Design review of an antibody Fv against ribosomal protein bS20

The target is small ribosomal subunit protein bS20 from Armatimonadota: MPNIKSVVKDVKKSRANRLRNVAAKSAIKTFVKKARTAIDSGDAGVTGPAVLQAISVIDKAVERGIIHKNAGARRKSRLMRRAHRSQSQQ

The starting Fv, numbered sequentially along each chain: VH: EVQLQQSGAELVRPGASVKLSCTASGFTITSRYMHWVKQRPEQGLEWIGRIYPRRGDIRYAPKFQDKATITADTSSNTAYLQLSSLTSEDTAVYYCTRDAFYFAGTFDYWGQGTTLTVSS VL: DIQMTQTTSSLSASLGDRVTISCRASQDISKLLNWYQQKPDGTVKLLIYYTNWLESGVPSRFSGSGSGTDYSLTISNLEQEDIATYFCQQYKSDPLTFGGGTKVEIK

Co-folded model of the target and the binder:
Amino acid sequence: MPNIKSVVKDVKKSRANRLRNVAAKSAIKTFVKKARTAIDSGDAGVTGPAVLQAISVIDKAVERGIIHKNAGARRKSRLMRRAHRSQSQQ
Amino acid sequence: EVQLQQSGAELVRPGASVKLSCTASGFTITSRYMHWVKQRPEQGLEWIGRIYPRRGDIRYAPKFQDKATITADTSSNTAYLQLSSLTSEDTAVYYCTRDAFYFAGTFDYWGQGTTLTVSS
Amino acid sequence: DIQMTQTTSSLSASLGDRVTISCRASQDISKLLNWYQQKPDGTVKLLIYYTNWLESGVPSRFSGSGSGTDYSLTISNLEQEDIATYFCQQYKSDPLTFGGGTKVEIK
């Protein structure tokens, strides 16, 4: 039978992990949205940095196990297709 | 198709100035950062600087701050590199490059290069 | 300034060989690394950006890898048209800097 001290430690660790995961997924959403807005503006001066930042956030989330590598790859691929489409229209 | 057509080879004396040109076709230079890169056989490739003609944003590598002047003429779709107070150290091939839309600092197209020879 | 080092300045290999070119940064560049090919006539092309993403039209025999300070370019089956000098370049911070280049020759 696990002791109470061990159970309390597991609950605190589980809560910390949930908060970290929510923050990381929220950061992905935020930076992907900023990158899409920059791409849609057609301004290379803001698009390059915004796209790099979004890709960095996705890659860090994959490294930390927050999202699966396949999900990270799909998100990056969709972002880059949008960027290439915008480049062609300009 | 995207092309960067650079001006022809130059032979100049020490102490003079030279202005190299790079004319773009297949895109409008106001839409991209344009860069200049120096190549010497023993020194490899060196980034000189960039210009974003849309807003006139210019940045130089510190080594070239007092040597190079980068400009653009949007009406002719042409970027320029002016080099002053020429010495033998300026003898090199000079490339103009286009920055990628989606990754700042990635050179997706290169001109053919311009050979500059500084000879006494 | 971030120094980029390609310790091998030239190498010879046979057609069909696997060739690997190394590139080291003086500090972490967070995968912000490109590879360029310069043909003997002076023409330069982007091969790979962001460590391992192939530029459009680049043959799949080219691949890139690395993280932190250590990066490499691999040609899986060397072909005659791959005779060229290969440069790595970081874009983590200004000034943008290049490796010294690695010349690949047949034989």
């Amino acid at each position: 039978m696990p002791n109470i001290k061990s159970v309390v430690k597991d609950v605190k660790k589980s809560r910390a992990n949930r908060l970290r995961n929510v923050a990381a997924k929220s950061a992905i959403k935020t930076f992907v949205k900023k990158a899409r807005t920059a791409i849609d503006s057609g301004d290379a001066g803001v698009t390059g940095p915004a796209v790099l930042q979004a890709i960095s956030v996705i890659d860090k989330a994959v490294e930390r196990g927050i999202i699966h590598k396949n999900a990270g790859a799909r998100r990056k691929s969709r972002l880059m297709r949008r960027a290439h489409r915008s480049q062609s229209q300009q | 198709e995207v092309q960067l057509q650079q001006s022809g080879a130059e032979l100049v004396r020490p102490g003079a100035s030279v202005k190299l040109s790079c004319t773009a076709s297949g895109f409008t230079i106001t839409s991209r950062y344009m860069h200049w890169v120096k190549q010497r056989p023993e020194q490899g490739l060196e980034w000189i600087g960039r210009i974003y003609p849309r807003r006139g944003d210019i940045r130089y590598a510190p080594k070239f701050q007092d040597k190079a002047t980068i400009t653009a003429d949007t009406s002719s779709n042409t970027a320029y590199l002016q080099l002053s107070s020429l010495t033998s150290e300026d003898t090199a091939v000079y490339y103009c490059t286009r920055d990628a839309f989606y990754f700042a600092g990635t050179f997706d197209y290169w001109g053919q290069g311009t050979t500059l020879t500084v000879s006494s | 300034d971030i120094q980029m080092t390609q310790t091998t300045s030239s190498l010879s290999a046979s057609l069909g060989d696997r060739v690997t070119i190394s590139c080291r940064a003086s500090q972490d560049i967070s995968k912000l690394l490109n590879w360029y090919q310069q043909k003997p006539d002076g023409t330069v092309k982007l091969l790979i950006y962001y460590t391992n993403w192939l530029e459009s039209g680049v043959p799949s025999r080219f691949s890139g890898s690395g993280s932190g300070t250590d990066y490499s370019l691999t040609i899986s089956n060397l072909e005659q048209e791959d005779i060229a000098t290969y440069f790595c370049q970081q874009y983590k911070s200004d000034p943008l800097t290049f490796g010294g280049g690695t010349k690949v020759e047949i034989k």

Every structure and effect on binding described here is a computational prediction, not a measurement.

Round 1 swaps heavy Arg54 to Asn, heavy Arg98 to Lys and light Tyr50 to Val. The variant is predicted to be a far worse binder than the starting design, which serves as the first reference. The swaps remove the Arg54 salt bridge to target Asp43 and the Tyr50 side chain, which lies against target Ile55 and hydrogen bonds to target Asp59. Either loss could matter, but the variant cannot be placed reliably on the target.

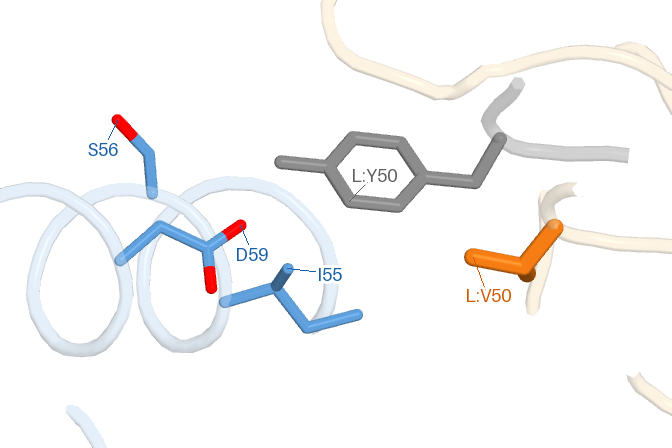
Light Tyr50 to Val beside target Ile55 and Asp59, with the old side chain gray, the new one orange and the target residues blue. Each close-up shows one of several predicted models, with close polar atoms joined by dashes; some don't hold up in repeat predictions, and the text doesn't count them.

Round 2 swaps heavy Ser31 to Pro, heavy Arg98 to Lys, heavy Tyr102 to Phe and light Tyr50 to Leu. Together they sharply lower predicted affinity. Phe102 still meets target Met80 and Ala83, and Pro31 gains a backbone hydrogen bond with target Ala44. Leu50 covers target Ile55 and Met80 but cannot hydrogen bond to Asp59, and heavy Arg55 loses its salt bridge to target Asp43. Nonpolar contact seems a poor substitute for these polar links.

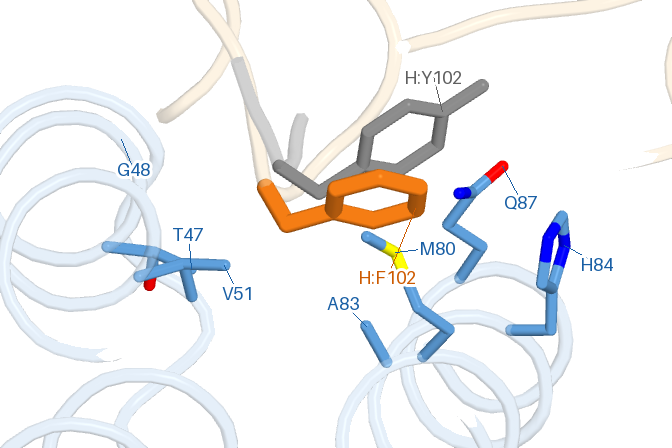
Heavy Tyr102 to Phe near target Met80, Ala83 and His84.

Round 3 swaps heavy Tyr33 to Arg, heavy Arg54 to Ser, heavy Phe103 to Leu and light Tyr50 to Asp. The computed result is much weaker binding, with no dependable model of the complex. Ser54 lacks the charge that pairs with target Asp43, Leu103 offers less surface to target Val51, Leu52 and Ile55, and Asp50 might repel target Asp59.

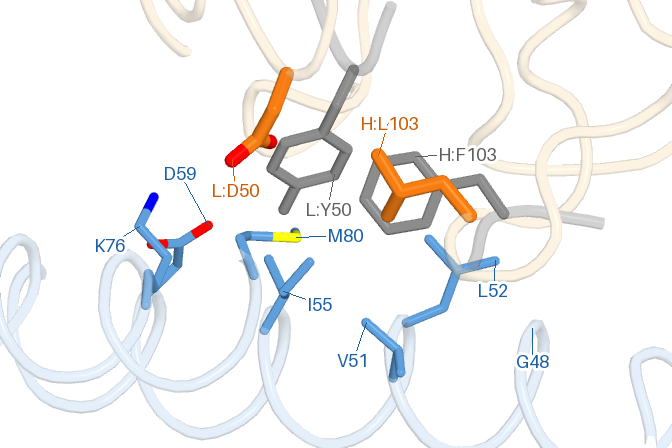
Heavy Phe103 to Leu and light Tyr50 to Asp near target Val51, Leu52, Ile55 and Asp59.

Round 4 swaps heavy Tyr33 to Trp, heavy Tyr52 to Asn, light Leu32 to Trp and light Tyr50 to Lys. For this set, predicted binding is far lower. In the reference, Tyr52 hydrogen bonds to target Asp43 and the backbone of target Ala44 and Gly45. Asn may be too short to do so, and the tryptophans may crowd target Gly45 and Leu52, though the variant's placement is uncertain.

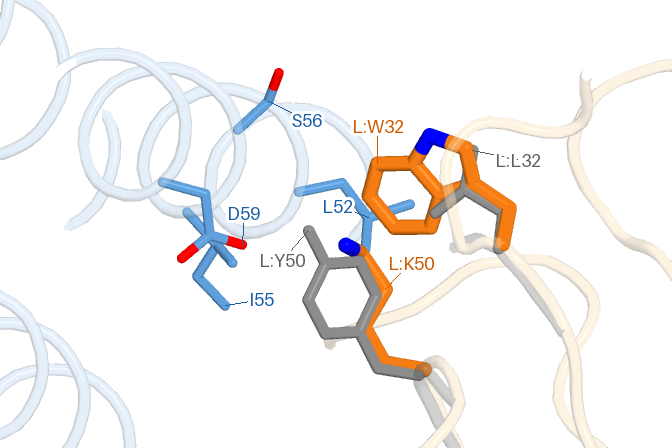
Light Tyr50 to Lys and Leu32 to Trp, overlaid on the reference pose near target Leu52, Ile55 and Asp59.

Round 5 swaps heavy Ala104 to Ser and light Tyr91 to Met. The variant shows improved predicted binding and becomes the reference. Ser104 sits against target Gly48, which Ala only grazes, while Met91 makes less contact with target Leu52 than Tyr does. Heavy Tyr102 also gains contact with target Val51 and a hydrogen bond to target His84, suggesting that the heavy CDR3 loop settles more closely.

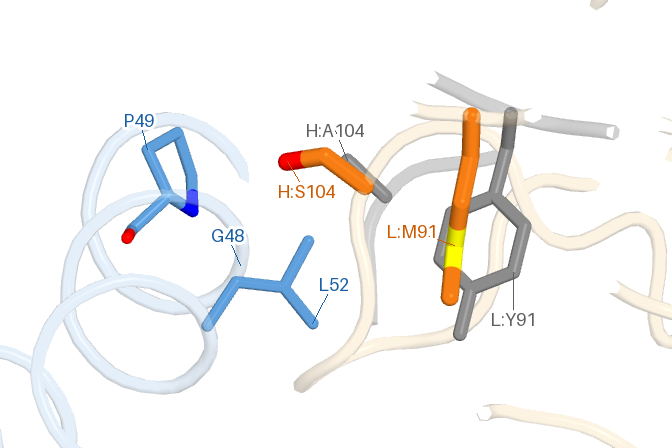
Heavy Ala104 to Ser and light Tyr91 to Met near target Gly48, Pro49 and Leu52.

Round 6 swaps heavy Ser31 to Arg, heavy Met34 to Leu, heavy Tyr102 to Phe and light Trp53 to Tyr. This is modelled as a far worse binder than the reference. Phe102 lacks the hydroxyl for a hydrogen bond to target His84, and Tyr53 keeps target Met80 but loses Ile55 and Lys76. Arg31 bonds to the target backbone at Ser41 and Ala44, yet heavy Tyr52 loses its own bonds to that backbone. The losses apparently outweigh the gains.

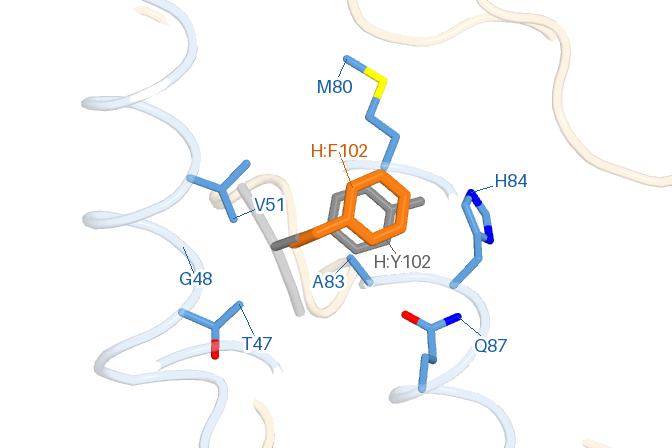
Heavy Tyr102 to Phe near target Val51, Met80 and His84.

Round 7 makes the heavy chain swaps Tyr52 to Asn, Arg55 to Pro, Phe101 to Trp and Phe103 to Ile. They greatly lower expected affinity and leave the bound arrangement unresolved. Tyr52 and Arg55 both hold target Asp43 in the reference, while Phe101 nestles among target residues including Gly42, Thr47 and Ser86. Trp may be too large for that space, but its effect is not isolated.

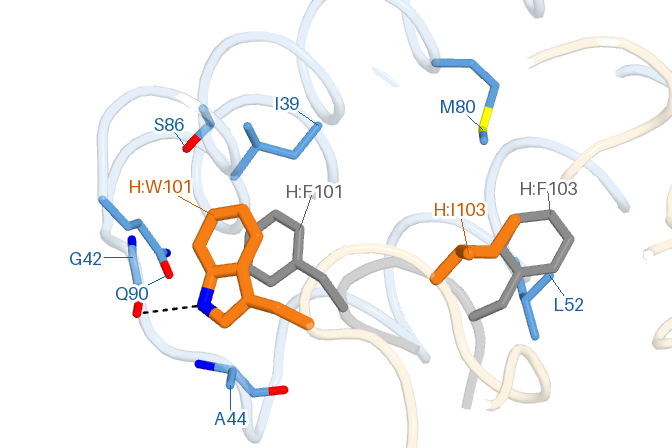
Heavy Phe101 to Trp and Phe103 to Ile near target Ile39, Gly42, Leu52 and Ser86.

Round 8 swaps heavy Arg54 and Arg55 both to Trp, heavy Ser104 to Tyr and light Trp53 to Val. The computation gives much weaker binding and no trustworthy pose. Neither Trp can form a salt bridge with target Asp43, and Tyr probably struggles to fit where Ser104 meets target Gly48.

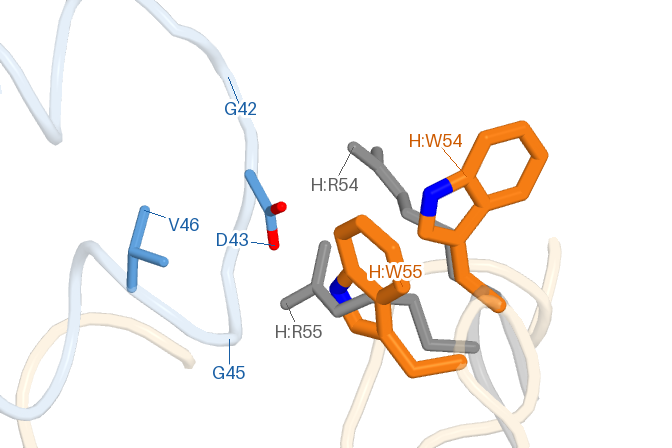
Heavy Arg54 to Trp and Arg55 to Trp, overlaid on the reference pose near target Asp43 and Gly45.

Round 9 swaps heavy Tyr33 to Phe, light Leu32 to Lys and light Trp53 to Phe. Predicted binding is higher, and all three swaps enter the reference. Phe33 rests on target Gly45, which Tyr only brushes, and heavy Phe101 gains a backbone hydrogen bond with target Gly48. Lys32 keeps the contact with target Leu52, presumably through its aliphatic stem, while Phe53 retains only target Met80. A closer fit at the target's glycines may explain the gain.

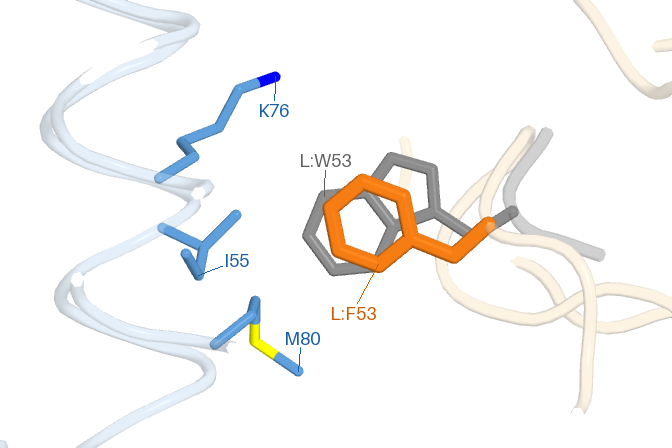
Light Trp53 to Phe near target Ile55, Lys76 and Met80.

Round 10 swaps heavy Tyr52 to Ile, heavy Arg54 to Lys, heavy Phe103 to Leu and light Phe53 back to Trp. The variant shows reduced predicted binding. Lys54 preserves the salt bridge to target Asp43, and Trp53 recovers target Ile55 and Lys76. The likelier costs are Ile52, which loses the hydrogen bonds to target Asp43 and Gly45, and Leu103, which reaches only Leu52 in the target's hydrophobic patch.

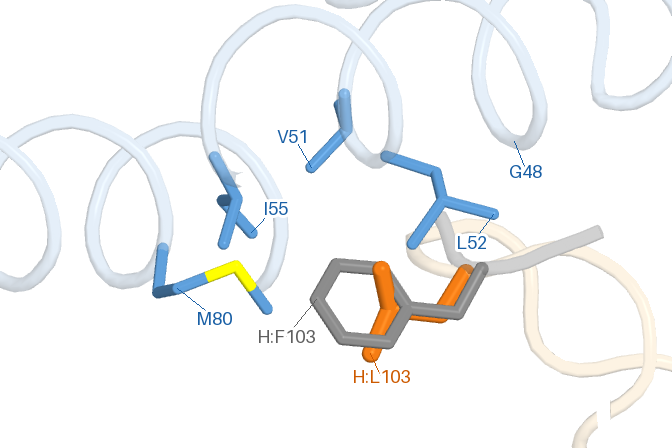
Heavy Phe103 to Leu near target Val51, Leu52, Ile55 and Met80.

Round 11 swaps heavy Phe33 to Trp, light Ser30 to Arg and light Tyr50 to Gly. The result is predicted to be a far worse binder than the reference. Arg30 finds a salt bridge with target Glu63, but Trp33 only skims target Gly45, and Gly50 gives up target Leu52, Ile55 and Asp59. A new ion pair does not appear to make up for that much lost contact.

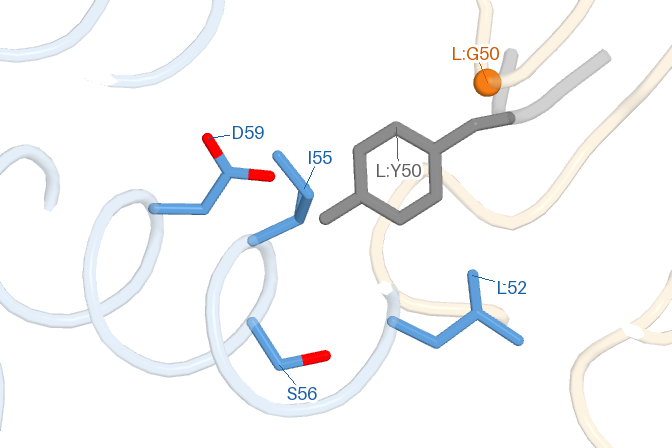
Light Tyr50 to Gly near target Leu52, Ile55 and Asp59.

Round 12 swaps heavy Phe103 to Met and light Lys31 to Arg. The pair leaves modelled affinity about unchanged, so the reference stands. Met103 keeps target Leu52 and Met80 but loses Val51 and Ile55. Arg31 forms a salt bridge with target Asp59 while approaching the like charge of target Lys76. These effects may roughly cancel.

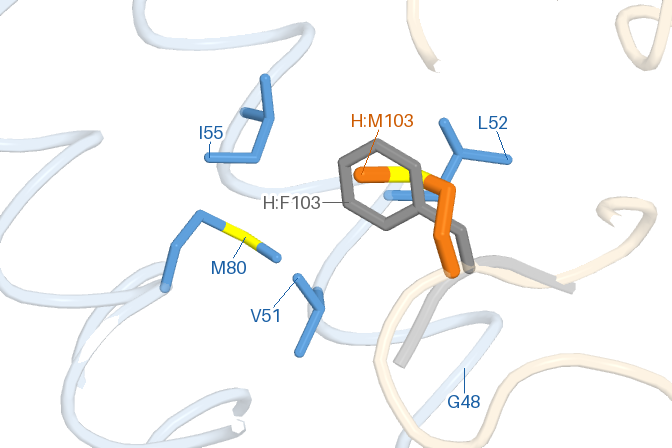
Heavy Phe103 to Met near target Val51, Leu52, Ile55 and Met80.

Round 13 makes the heavy chain swaps Arg32 to His, Arg55 to Tyr, Tyr102 to Glu and Phe103 to Tyr. Computed binding is much weaker, and no reliable complex emerges. Tyr55 cannot replace the salt bridge to target Asp43. Glu102 and Tyr103 would bring a charge and a hydroxyl to the nonpolar surface around target Val51 and Met80, where burying them is probably costly.

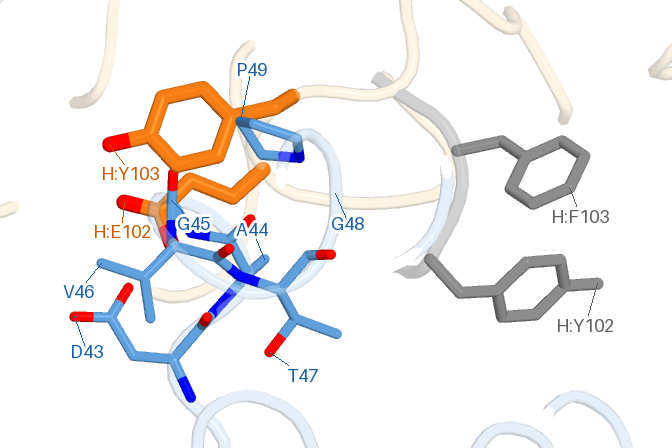
Heavy Phe103 to Tyr and Tyr102 to Glu, overlaid on the reference pose with target Asp43 through Pro49.

Round 14 swaps heavy Ile29 to Val and light Asn52 to Asp. Predicted binding is roughly steady, and neither swap is kept. Neither position makes lasting contact with the target before or after. Light Lys31 gains a salt bridge to target Asp59 but also nears target Lys76, with no clear net benefit.

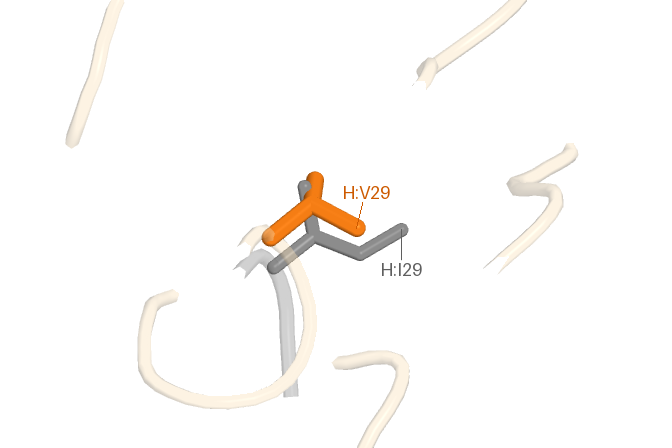
Heavy Ile29 to Val, with no target residue close enough to draw.

Round 15 swaps heavy Tyr102 to Phe and light Lys32 to Ala. The variant shows reduced binding in the model. Phe102 meets the same target residues as Tyr, which has no hydrogen bond to target His84 in this reference. Ala32 falls short of target Leu52, and light Met91 loses that contact too. Uncovering Leu52 is the more visible explanation, although the missing hydroxyl could contribute.

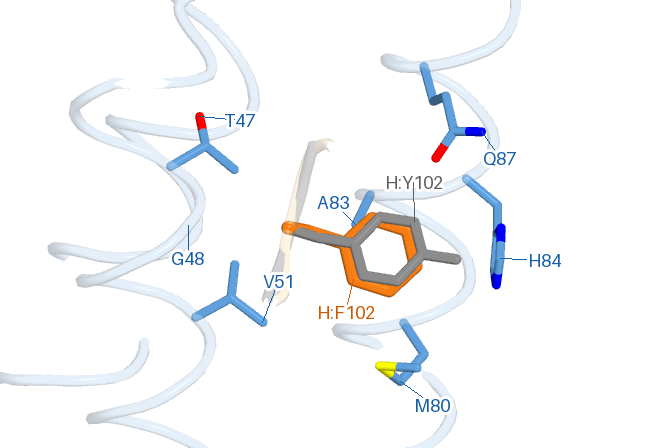
Heavy Tyr102 to Phe near target Val51, Met80, Ala83 and His84.

Round 16 swaps heavy Asp99 to Glu, heavy Phe103 to Met, light Lys31 to Arg and light Met91 to Ile. The variant is predicted to be a better binder than the reference and replaces it. Met103 and Arg31 behave much as in round 12, so the difference points to Glu99, Ile91 or their combination with that pair. Glu99 has no stable target contact, while Ile91 meets target Leu52 as Met does. Heavy Arg32 gains a hydrogen bond to target Gln87, but the contacts offer no clear explanation.

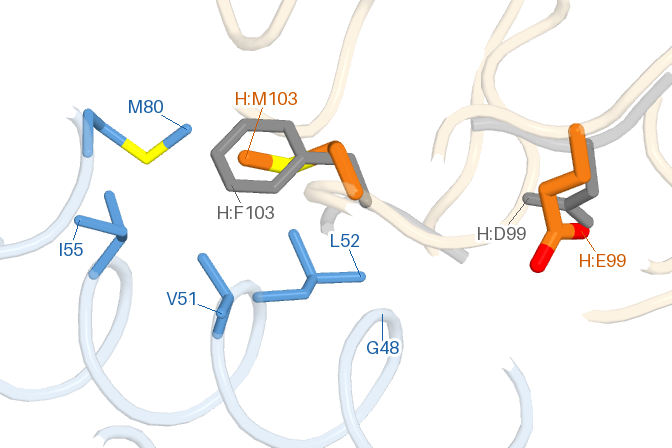
Heavy Phe103 to Met and Asp99 to Glu, shown with target Leu52, Ile55 and Met80.

Round 17 swaps heavy Arg55 and heavy Tyr102 both to Leu. This sharply lowers predicted affinity and leaves the pose uncertain. The likely costs are the Arg55 salt bridge to target Asp43 and the fit of the Tyr102 ring against target Met80, His84 and Gln87.

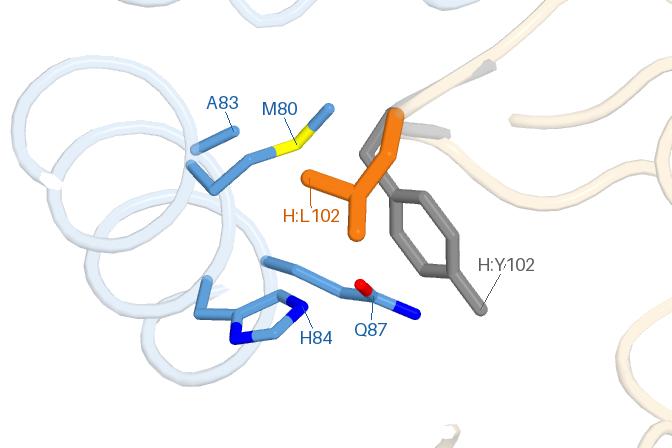
Heavy Tyr102 to Leu near target Met80, His84 and Gln87.

The best design is the round 16 variant, which also carries the swaps from rounds 5 and 9, with Ile superseding Met at light 91. Its interface is modelled with confidence, and it is predicted to bind far better than the start.

Its sequence: VH: EVQLQQSGAELVRPGASVKLSCTASGFTITSRFMHWVKQRPEQGLEWIGRIYPRRGDIRYAPKFQDKATITADTSSNTAYLQLSSLTSEDTAVYYCTREAFYMSGTFDYWGQGTTLTVSS VL: DIQMTQTTSSLSASLGDRVTISCRASQDISRKLNWYQQKPDGTVKLLIYYTNFLESGVPSRFSGSGSGTDYSLTISNLEQEDIATYFCQQIKSDPLTFGGGTKVEIK

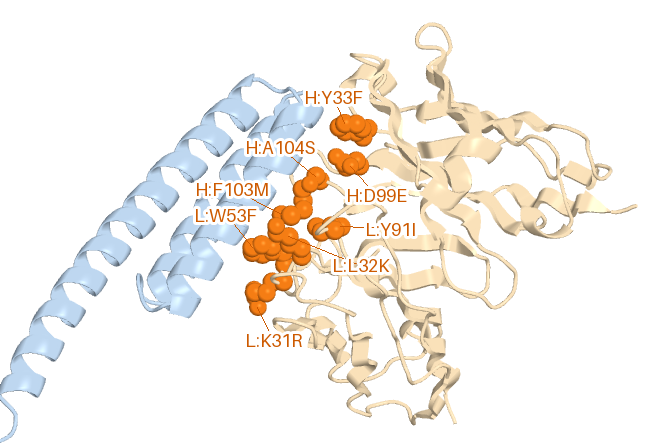
The whole final complex, with the target pale blue, the binder pale orange and the side chains that differ from the start as orange spheres.

The predictions favor a binder that surrounds target Asp43 with positive charge at heavy 54 and 55 and a hydrogen bond from heavy Tyr52. They favor a close fit at target Gly45 and Gly48, here from heavy Phe33 and the small heavy Ser104, with the rings of heavy Phe101 and Tyr102 lying against the target's helices. The patch around target Leu52 and Met80 suits nonpolar surface: Phe or Met at heavy 103, Leu or the stem of Lys at light 32, an aromatic ring at light 53, and Met or Ile at light 91. Light Tyr50 both covers this patch and hydrogen bonds to target Asp59, which light Arg31 also engages.

The predictions disfavor replacing light Tyr50, heavy Tyr52 or heavy Tyr102, removing the charge at heavy 54 or 55, and shortening light 32 to Ala. Every variant with such a swap is predicted to bind worse, but each carries other swaps too, so these are cautions drawn from combinations.